A tryptophan on a β-strand is the landmark of this site on the target, a DUF1491 family protein from Alphaproteobacteria. Against it sits a minibinder of 93 residues.

Target sequence: MSAFIHKKGDPDAGAIFLELESDRDSVQLLHRRFDFDENEIWECLNKGEPQPAYIISEQIEREITSDPDCWVISVQDKQARNIFKLSSEV

Starting binder: SSEAERRAALLRARVELLQEILERLVDYPPETGDDIRVRVRAAIRNAANDGSDDPVRVSVDVVINGDDSPEEVREKLDDLLDNILEQIEAALA

In silico complex, binder last:
């Protein structure tokens, strides 16, 4: 079933990343996706482990280089834990 | 034309997602004495670009202060959105 549903992780859709920083040593990078039921999912990269900002910055540069239609939205907020109430784990 | 329509639809979807994220910041402002910093970075391809040229990179940011009134927060977020849209239009020109 799923093989017929997705034509795509459509390359023209481009990736949208959400970078959540609570401090310089605690940054999470999430990727927005839609499952086959069209539910929005925010997938945490790096298995949900917070990383130092320079690691995430390097990862963002790699993603932008591989997908030039990439958007990155960065939110720096010490109290950001529940601001998005995402279904994916942080 | 159908490719141009697809790219326009993708851009609208990205702008809509940005708006949803920004609206959450209106609902969850920082506490007094704190701030939230928001930055949007995008890579934009010209419609005539088939991947042979580097995309134009655009970036905007704003700081929401815990002392901002709800109206000030909304104005800052509207300005952020207007700014990124202006940069996108310039990149596509």
């Amino acid at each position: 079933m799923s093989a017929f549903i997705h034509k795509k992780g459509d390359p023209d859709a481009g990736a949208i990343f959400l970078e959540l920083e609570s401090d310089r040593d605690s940054v999470q990078l999430l990727h927005r996706r839609f499952d086959f039921d069209e539910n929005e999912i925010w997938e945490c990269l790096n298995k949900g482990e917070p990383q130092p900002a320079y690691i995430i910055s390097e990862q963002i540069e790699r993603e932008i280089t591989s997908d030039p239609d990439c958007w990155v939205i960065s939110v720096q907020d010490k109290q950001a834990r529940n601001i998005f109430k995402l279904s994916s784990e942080v | 034309s159908s490719e141009a329509e697809r790219r326009a639809a993708l851009l609208r979807a990205r702008v809509e997602l940005l708006q949803e994220i920004l609206e959450r910041l209106v609902d969850y402002p920082p506490e007094t004495g704190d701030d939230i910093r928001v930055r949007v970075r995008a890579a934009i391809r010209n419609a005539a670009n088939d991947g042979s040229d580097d995309p134009v990179r655009v970036s905007v940011d704003v700081v929401i202060n815990g002392d901002d009134s709800p109206e000030e927060v909304r104005e800052k977020l509207d300005d952020l959105l207007d700014n990124i849209l202006e940069q996108i239009e310039a990149a596509l020109a």

Every structure and outcome here is a computed prediction, and none has been tested in the laboratory.

That tryptophan is target W71. The binder's first helix rests L11, R14 and L18 against it, then continues across target I73, I83 and F84. The binder's first strand pairs with a target strand, with backbone hydrogen bonds from R37, R39, R41 and A43 to target Q76, S74, V72 and C70. Each candidate is made from the current lead and judged against it, beginning with this design.

Problem: Binder L10, in the first helix, touches target A13, while V40, in the first strand, touches target W71 and I73. What do L10→W and V40→W do together?

Solution: Predicted affinity hardly moves, and neither is kept. W10 meets target D69 instead, W40 keeps the same partners, and binder A43 loses its backbone bond to target C70. The extra bulk brings no evident net gain.

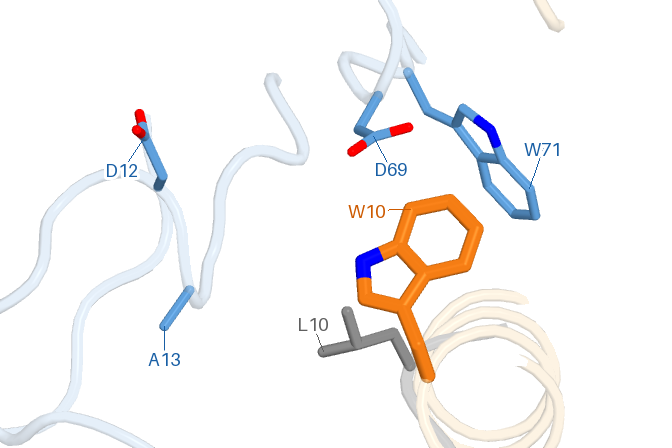
L10→W near target D12, A13, D69 and W71, with the old side chain gray, the new one orange and target residues blue. Throughout, dashed lines are the polar contacts of just the one model drawn; the description keeps to bonds found in a majority of the models.

Problem: What about L10→I alone, reshaping the side chain that touches target A13?

Solution: The candidate is predicted to bind about as well, so leucine stays. I10 still touches A13, which seems to accept either shape, although the salt bridge from binder R7 to target D69 disappears.

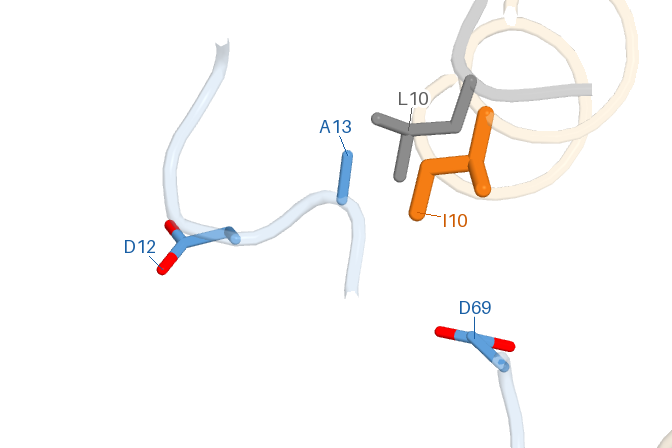
L10→I beside target D12, A13 and D69.

Problem: Binder R39 pairs its backbone with target S74. How does the first strand take R39→P?

Solution: Predicted affinity falls sharply, and the candidate is discarded. No reliable placement on the target emerges. Proline removes both the arginine side chain and the backbone NH that strands use for pairing, and either loss could matter.

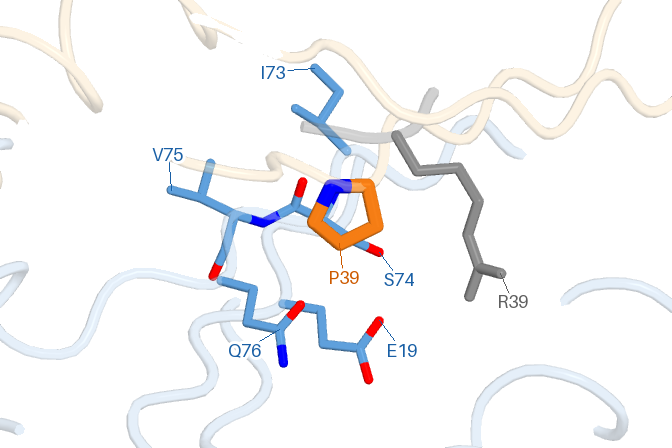
R39→P laid onto the earlier design's pose, near target E19 and I73 through Q76.

Problem: Further along that strand, binder I44 only grazes target P68 and W71. What follows from I44→M?

Solution: Predicted binding is much the same, and the current lead stands. M44 and binder R45 gain backbone bonds to target P68, and R45 forms a salt bridge with target D69. Such polar contacts may do little more than replace bonds to water.

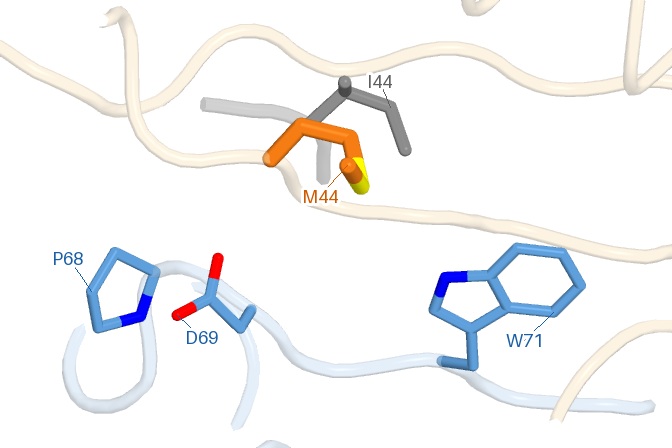
I44→M with target P68, D69 and W71.

Problem: Return to binder R39 and its backbone bond with target S74. What happens with R39→A?

Solution: This candidate is predicted to bind far worse and is dropped. The backbone bond survives, though binder R14 loses contact with target I16, and binder D34 with target Q79. Since alanine and proline both fare badly, the arginine side chain probably matters, perhaps through attraction to nearby target E19. The contacts do not establish why.

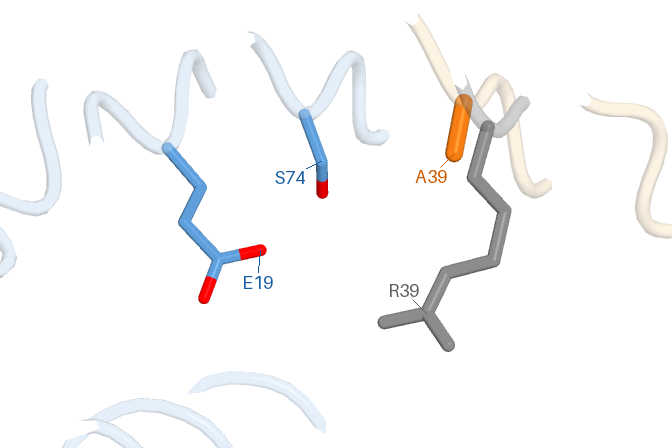
R39→A near target E19 and S74.

Problem: Binder R14 hydrogen-bonds to the backbone of target A13 and D69 and lies against G14, I16 and W71. Binder R37 pairs with target Q76. What do you expect from R14→N with R37→S?

Solution: Predicted affinity stays about level, and both arginines remain. N14 still reaches target I16 and W71, while S37 keeps the backbone bond and rests against Q76. Those surviving contacts may be enough.

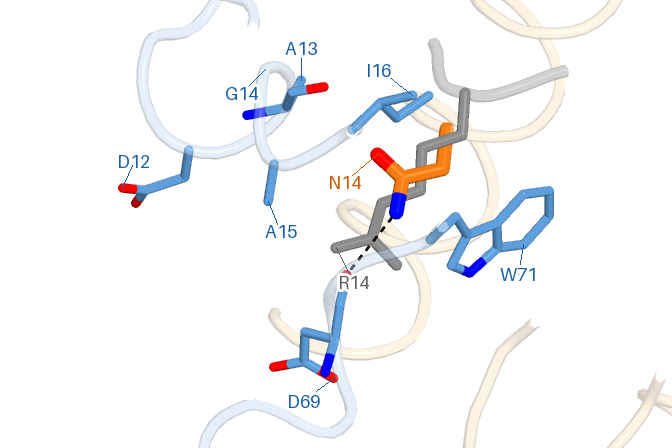
R14→N among target D12 through I16, D69 and W71.

Problem: Binder P55, in the second strand, leans on target P68. How does P55→I fare?

Solution: Predicted affinity rises, and this becomes the current lead. I55 still touches P68, while binder A43 trades its own P68 contact for packing against target I64 and a backbone bond to target D69. Isoleucine suits a strand better than proline does and may help the neighbouring strand settle.

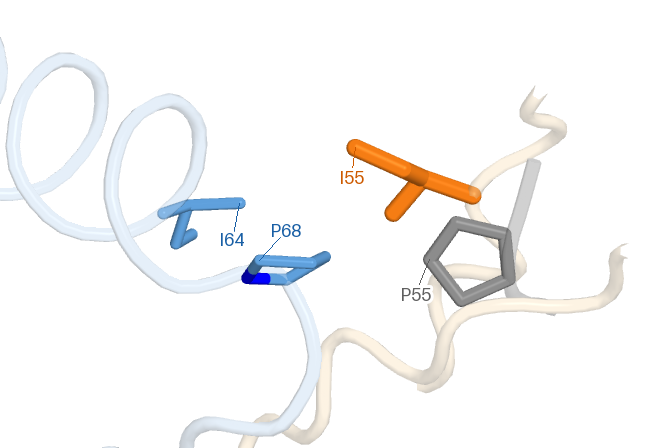
P55→I beside target I64 and P68.

Problem: Binder A42, in the first strand, touches target W71. What does the larger side chain of A42→I do?

Solution: The candidate is predicted to bind worse and is set aside. I42 still touches W71, but binder Y28 and P29, in the loop, lose contacts with target I83 and R81. Isoleucine branches close to the backbone and may fit awkwardly here.

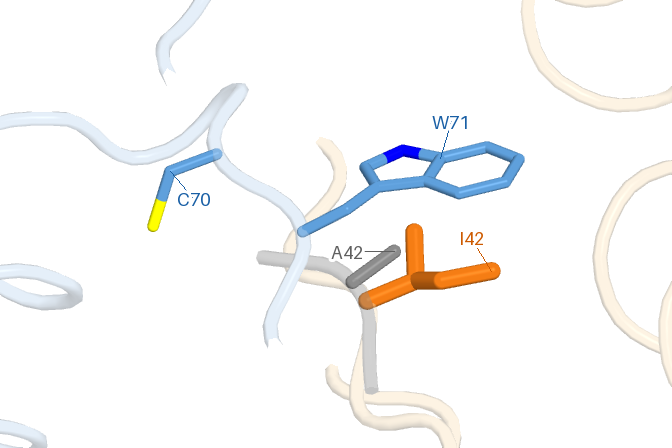
A42→I against target C70 and W71.

Problem: Early in the first strand, binder I36 rests on target D77, and binder R37 pairs with and lies against target Q76. What comes of I36→K with R37→Q?

Solution: There is a steep fall in predicted affinity, and neither is retained. The complex is too uncertain for its contacts to be read. Lysine beside aspartate sounds attractive, but hydrophobic packing may be worth more here, and the glutamine could share the blame.

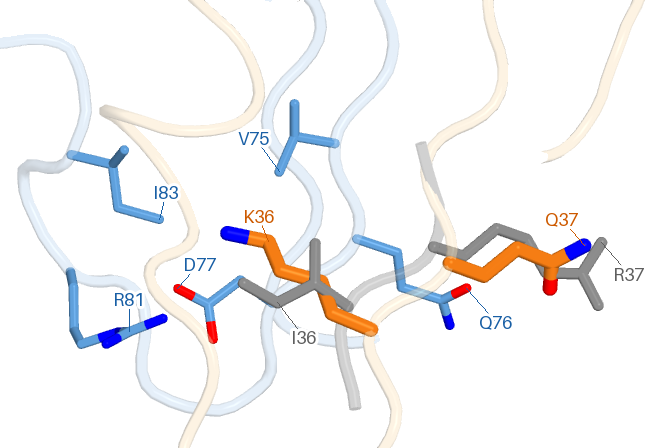
I36→K and R37→Q laid onto the earlier design's pose, near target V75, Q76, D77, R81 and I83.

Problem: The binder's terminal residue, A93, has no lasting contact with the target. Does A93→M matter?

Solution: Predicted affinity falls, so alanine stays. M93 finds no stable partner either, while binder A43 loses its contacts with target I64 and D69. Nothing at the substituted position explains these changes.

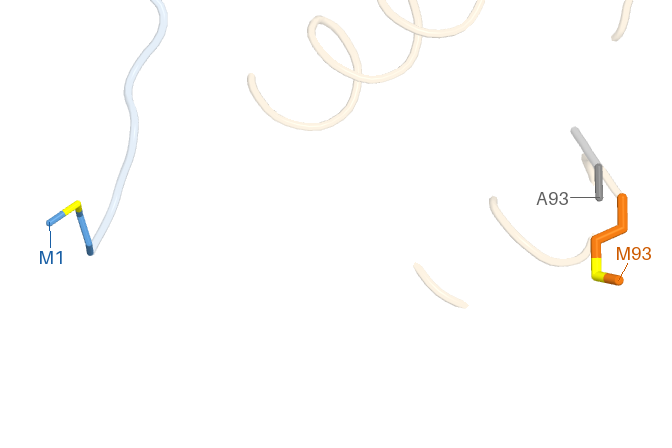
A93→M with target M1.

Problem: Binder A9, in the first helix, also lacks a regular target partner. What is the effect of A9→R?

Solution: It is predicted to bind worse and is not kept. R9 forms a salt bridge with target D10, but binder A43 loses its bond to target D69, and binder L25 and I84 leave target I83 and W71. The new charge pair may come at the expense of the wider fit.

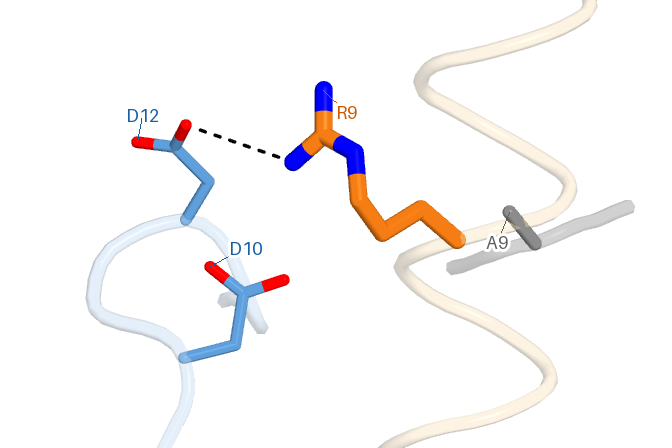
A9→R near target D10 and D12, with the old binder laid onto the new pose.

Problem: Binder R37 pairs with target Q76, whereas L92, in the second helix, makes no persistent target contact. How do R37→E and L92→A turn out?

Solution: Together they lower predicted affinity, and both are dropped. E37 preserves the Q76 contacts and A92 stays off the target, but binder V40 loses target W71 and binder A43 loses its bond to target D69. Either the charge reversal or looser packing within the binder could be responsible.

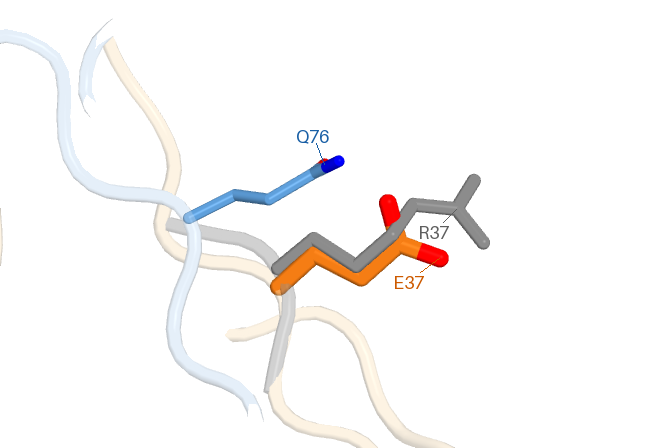
R37→E beside target Q76.

Problem: Suppose only binder L92 changes, still without a target partner. What does L92→E do?

Solution: The candidate is predicted to bind worse, leaving the current lead in place. E92 gains no lasting contact, yet the binder shifts, and its L18 and A43 come away from target W71 and I64. Both replacements of L92 are consistent with leucine supporting the binder's own fold.

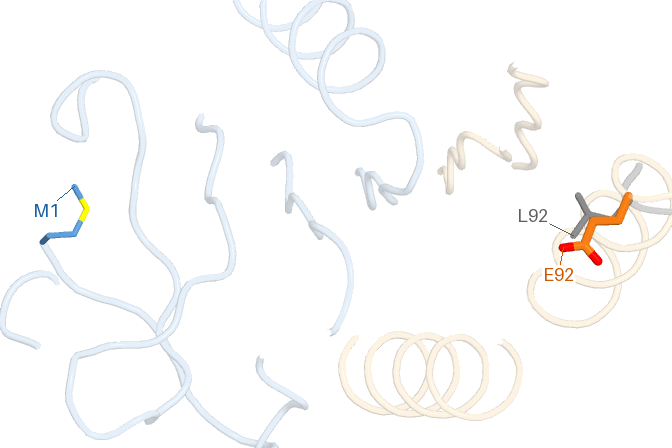
L92→E with target M1.

Problem: Binder L17, in the first helix, lies against target I16 and R32. What happens when L17→E puts a charge there?

Solution: The design is predicted to bind better, and E17 joins I55 in the current lead. The glutamate forms a salt bridge with target R32. Answering that positive charge apparently outweighs both the lost leucine packing and the new closeness of binder R14 to R32.

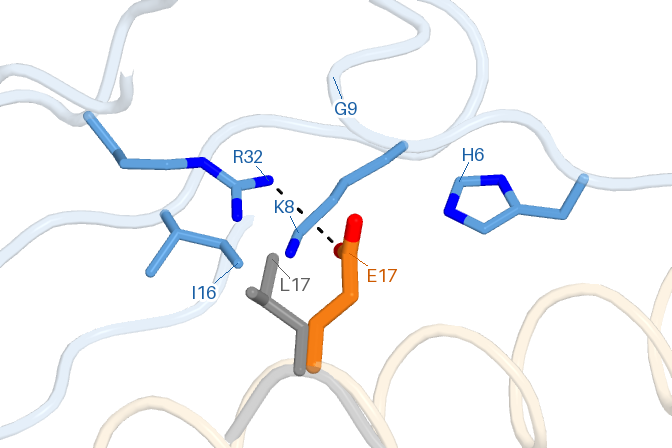
L17→E among target H6, K8, G9, I16 and R32.

Problem: Binder E17 now pairs with target R32, and P29, in the loop, makes a backbone hydrogen bond with target R81. What about E17→F with P29→S?

Solution: Predicted affinity falls a long way, and the pair is rejected. F17 nestles against target I16, R32 and W42, but the salt bridge is gone and S29 has no lasting contact. Losing the charge pair is a plausible cause, though the loop substitution may contribute.

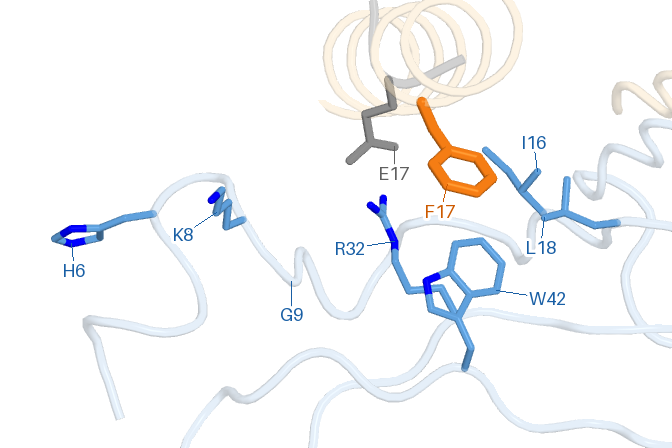
E17→F with target K8, I16, R32, W42 and their neighbours.

Problem: Binder L11 and A42 touch target W71 from the helix and the strand respectively. How do L11→F and A42→F fare together?

Solution: Predicted affinity rises, and both enter the current lead. Each phenylalanine meets W71, while binder R24 moves its packing from target F84 to L86. Flat rings may suit the tryptophan in a way that branched isoleucine at position 42 does not, but neither substitution can be credited alone.

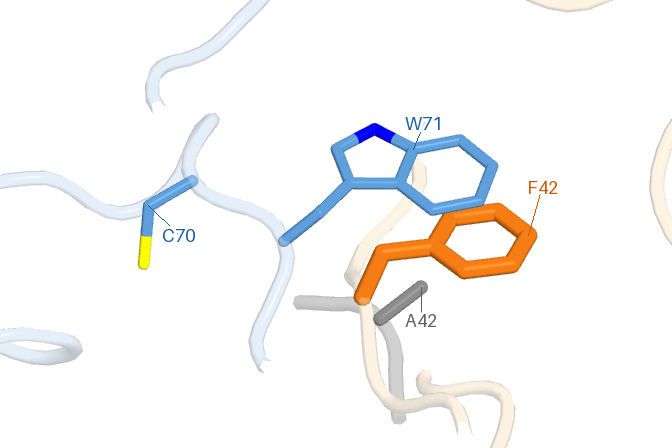
A42→F against target C70 and W71.

Problem: Binder I36 rests on target D77. What changes with I36→L?

Solution: Very little in predicted affinity, so isoleucine stays. L36 keeps D77 and also reaches target V75, suggesting that either hydrophobic shape serves.

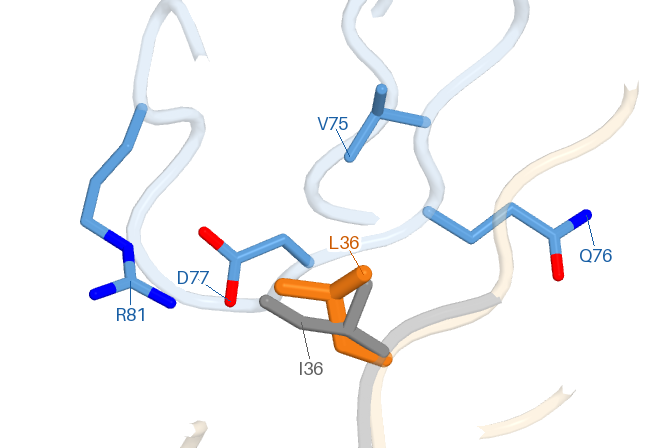
I36→L near target V75, Q76, D77 and R81.

Problem: Binder L10 now touches target D12, and I84, in the second helix, just brushes target W71. What results from trimming both, with L10→A and I84→V?

Solution: The candidate is predicted to bind worse and goes no further. V84 does contact W71, but A10 only skims target D10, and binder R24 loses its packing on target L86. Position 10 may need some bulk, since isoleucine and tryptophan are tolerated, although the valine's part cannot be separated.

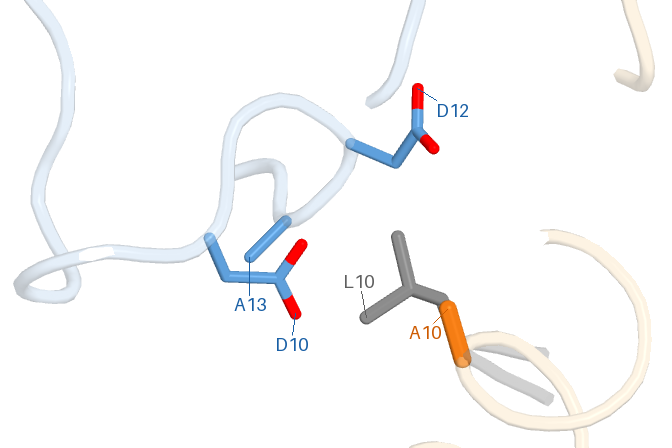
L10→A beside target D10, D12 and A13.

Problem: Binder A8, in the first helix, has no consistent target contact. What do you expect of A8→R?

Solution: Predicted binding is essentially unchanged, and alanine remains. R8 finds no partner, probably because it lies too far from the target, and binder L18 loses its contact with target I73.

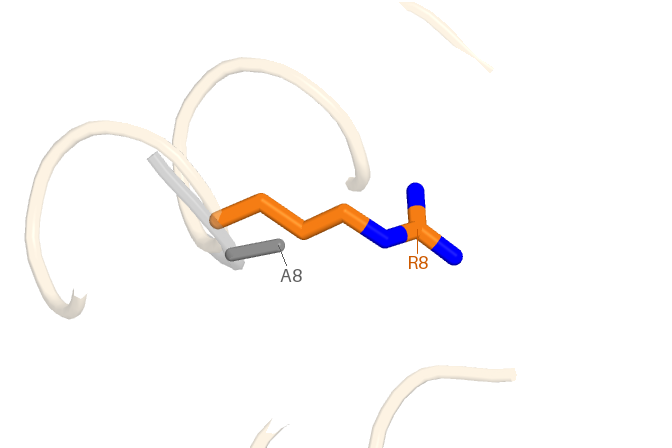
A8→R, with no target residue close enough to be drawn.

The best design overall carries P55→I, L17→E, L11→F and A42→F. It is predicted to bind far better than the starting binder, and its interface is modelled with confidence.

Final binder: SSEAERRAALFRARVEELQEILERLVDYPPETGDDIRVRVRFAIRNAANDGSDDIVRVSVDVVINGDDSPEEVREKLDDLLDNILEQIEAALA

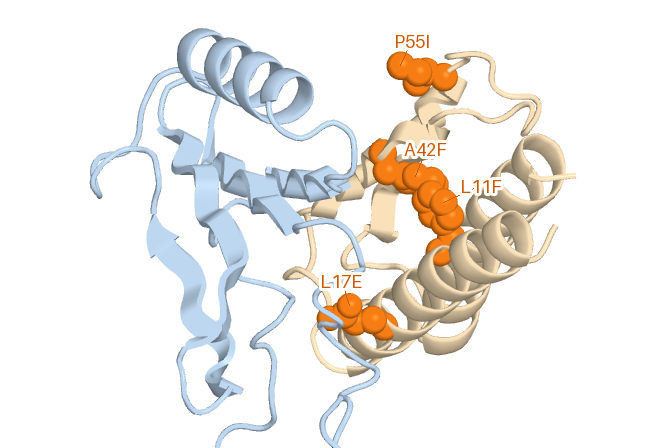
The whole final complex, with the target pale blue, the binder pale orange and the side chains that differ from the start as orange spheres.

What, then, does this target want? The predictions favor a hydrophobic cover for target W71 and I73, supplied by binder F11, L18, V40 and F42, with the two phenylalanines supported only as a pair. Binder I21 extends that cover to target I83 and F84. Beside it, they favor glutamate at binder position 17, facing target R32.

They also favor an intact strand pairing, from binder R37, R39 and R41 to target Q76, S74 and V72. On the binder, position 39 does best with arginine, position 36 accepts isoleucine or leucine, and position 55 prefers isoleucine to proline. Position 10 appears to want some bulk, and L92 and A93 are best left alone despite lacking target partners.

The substitutions to avoid, by these predictions, are proline or alanine at binder position 39, isoleucine at 42, arginine at 9, and the pairs I36→K with R37→Q and E17→F with P29→S. An added contact does not by itself raise predicted affinity, so judge each one by what happens across the rest of the interface.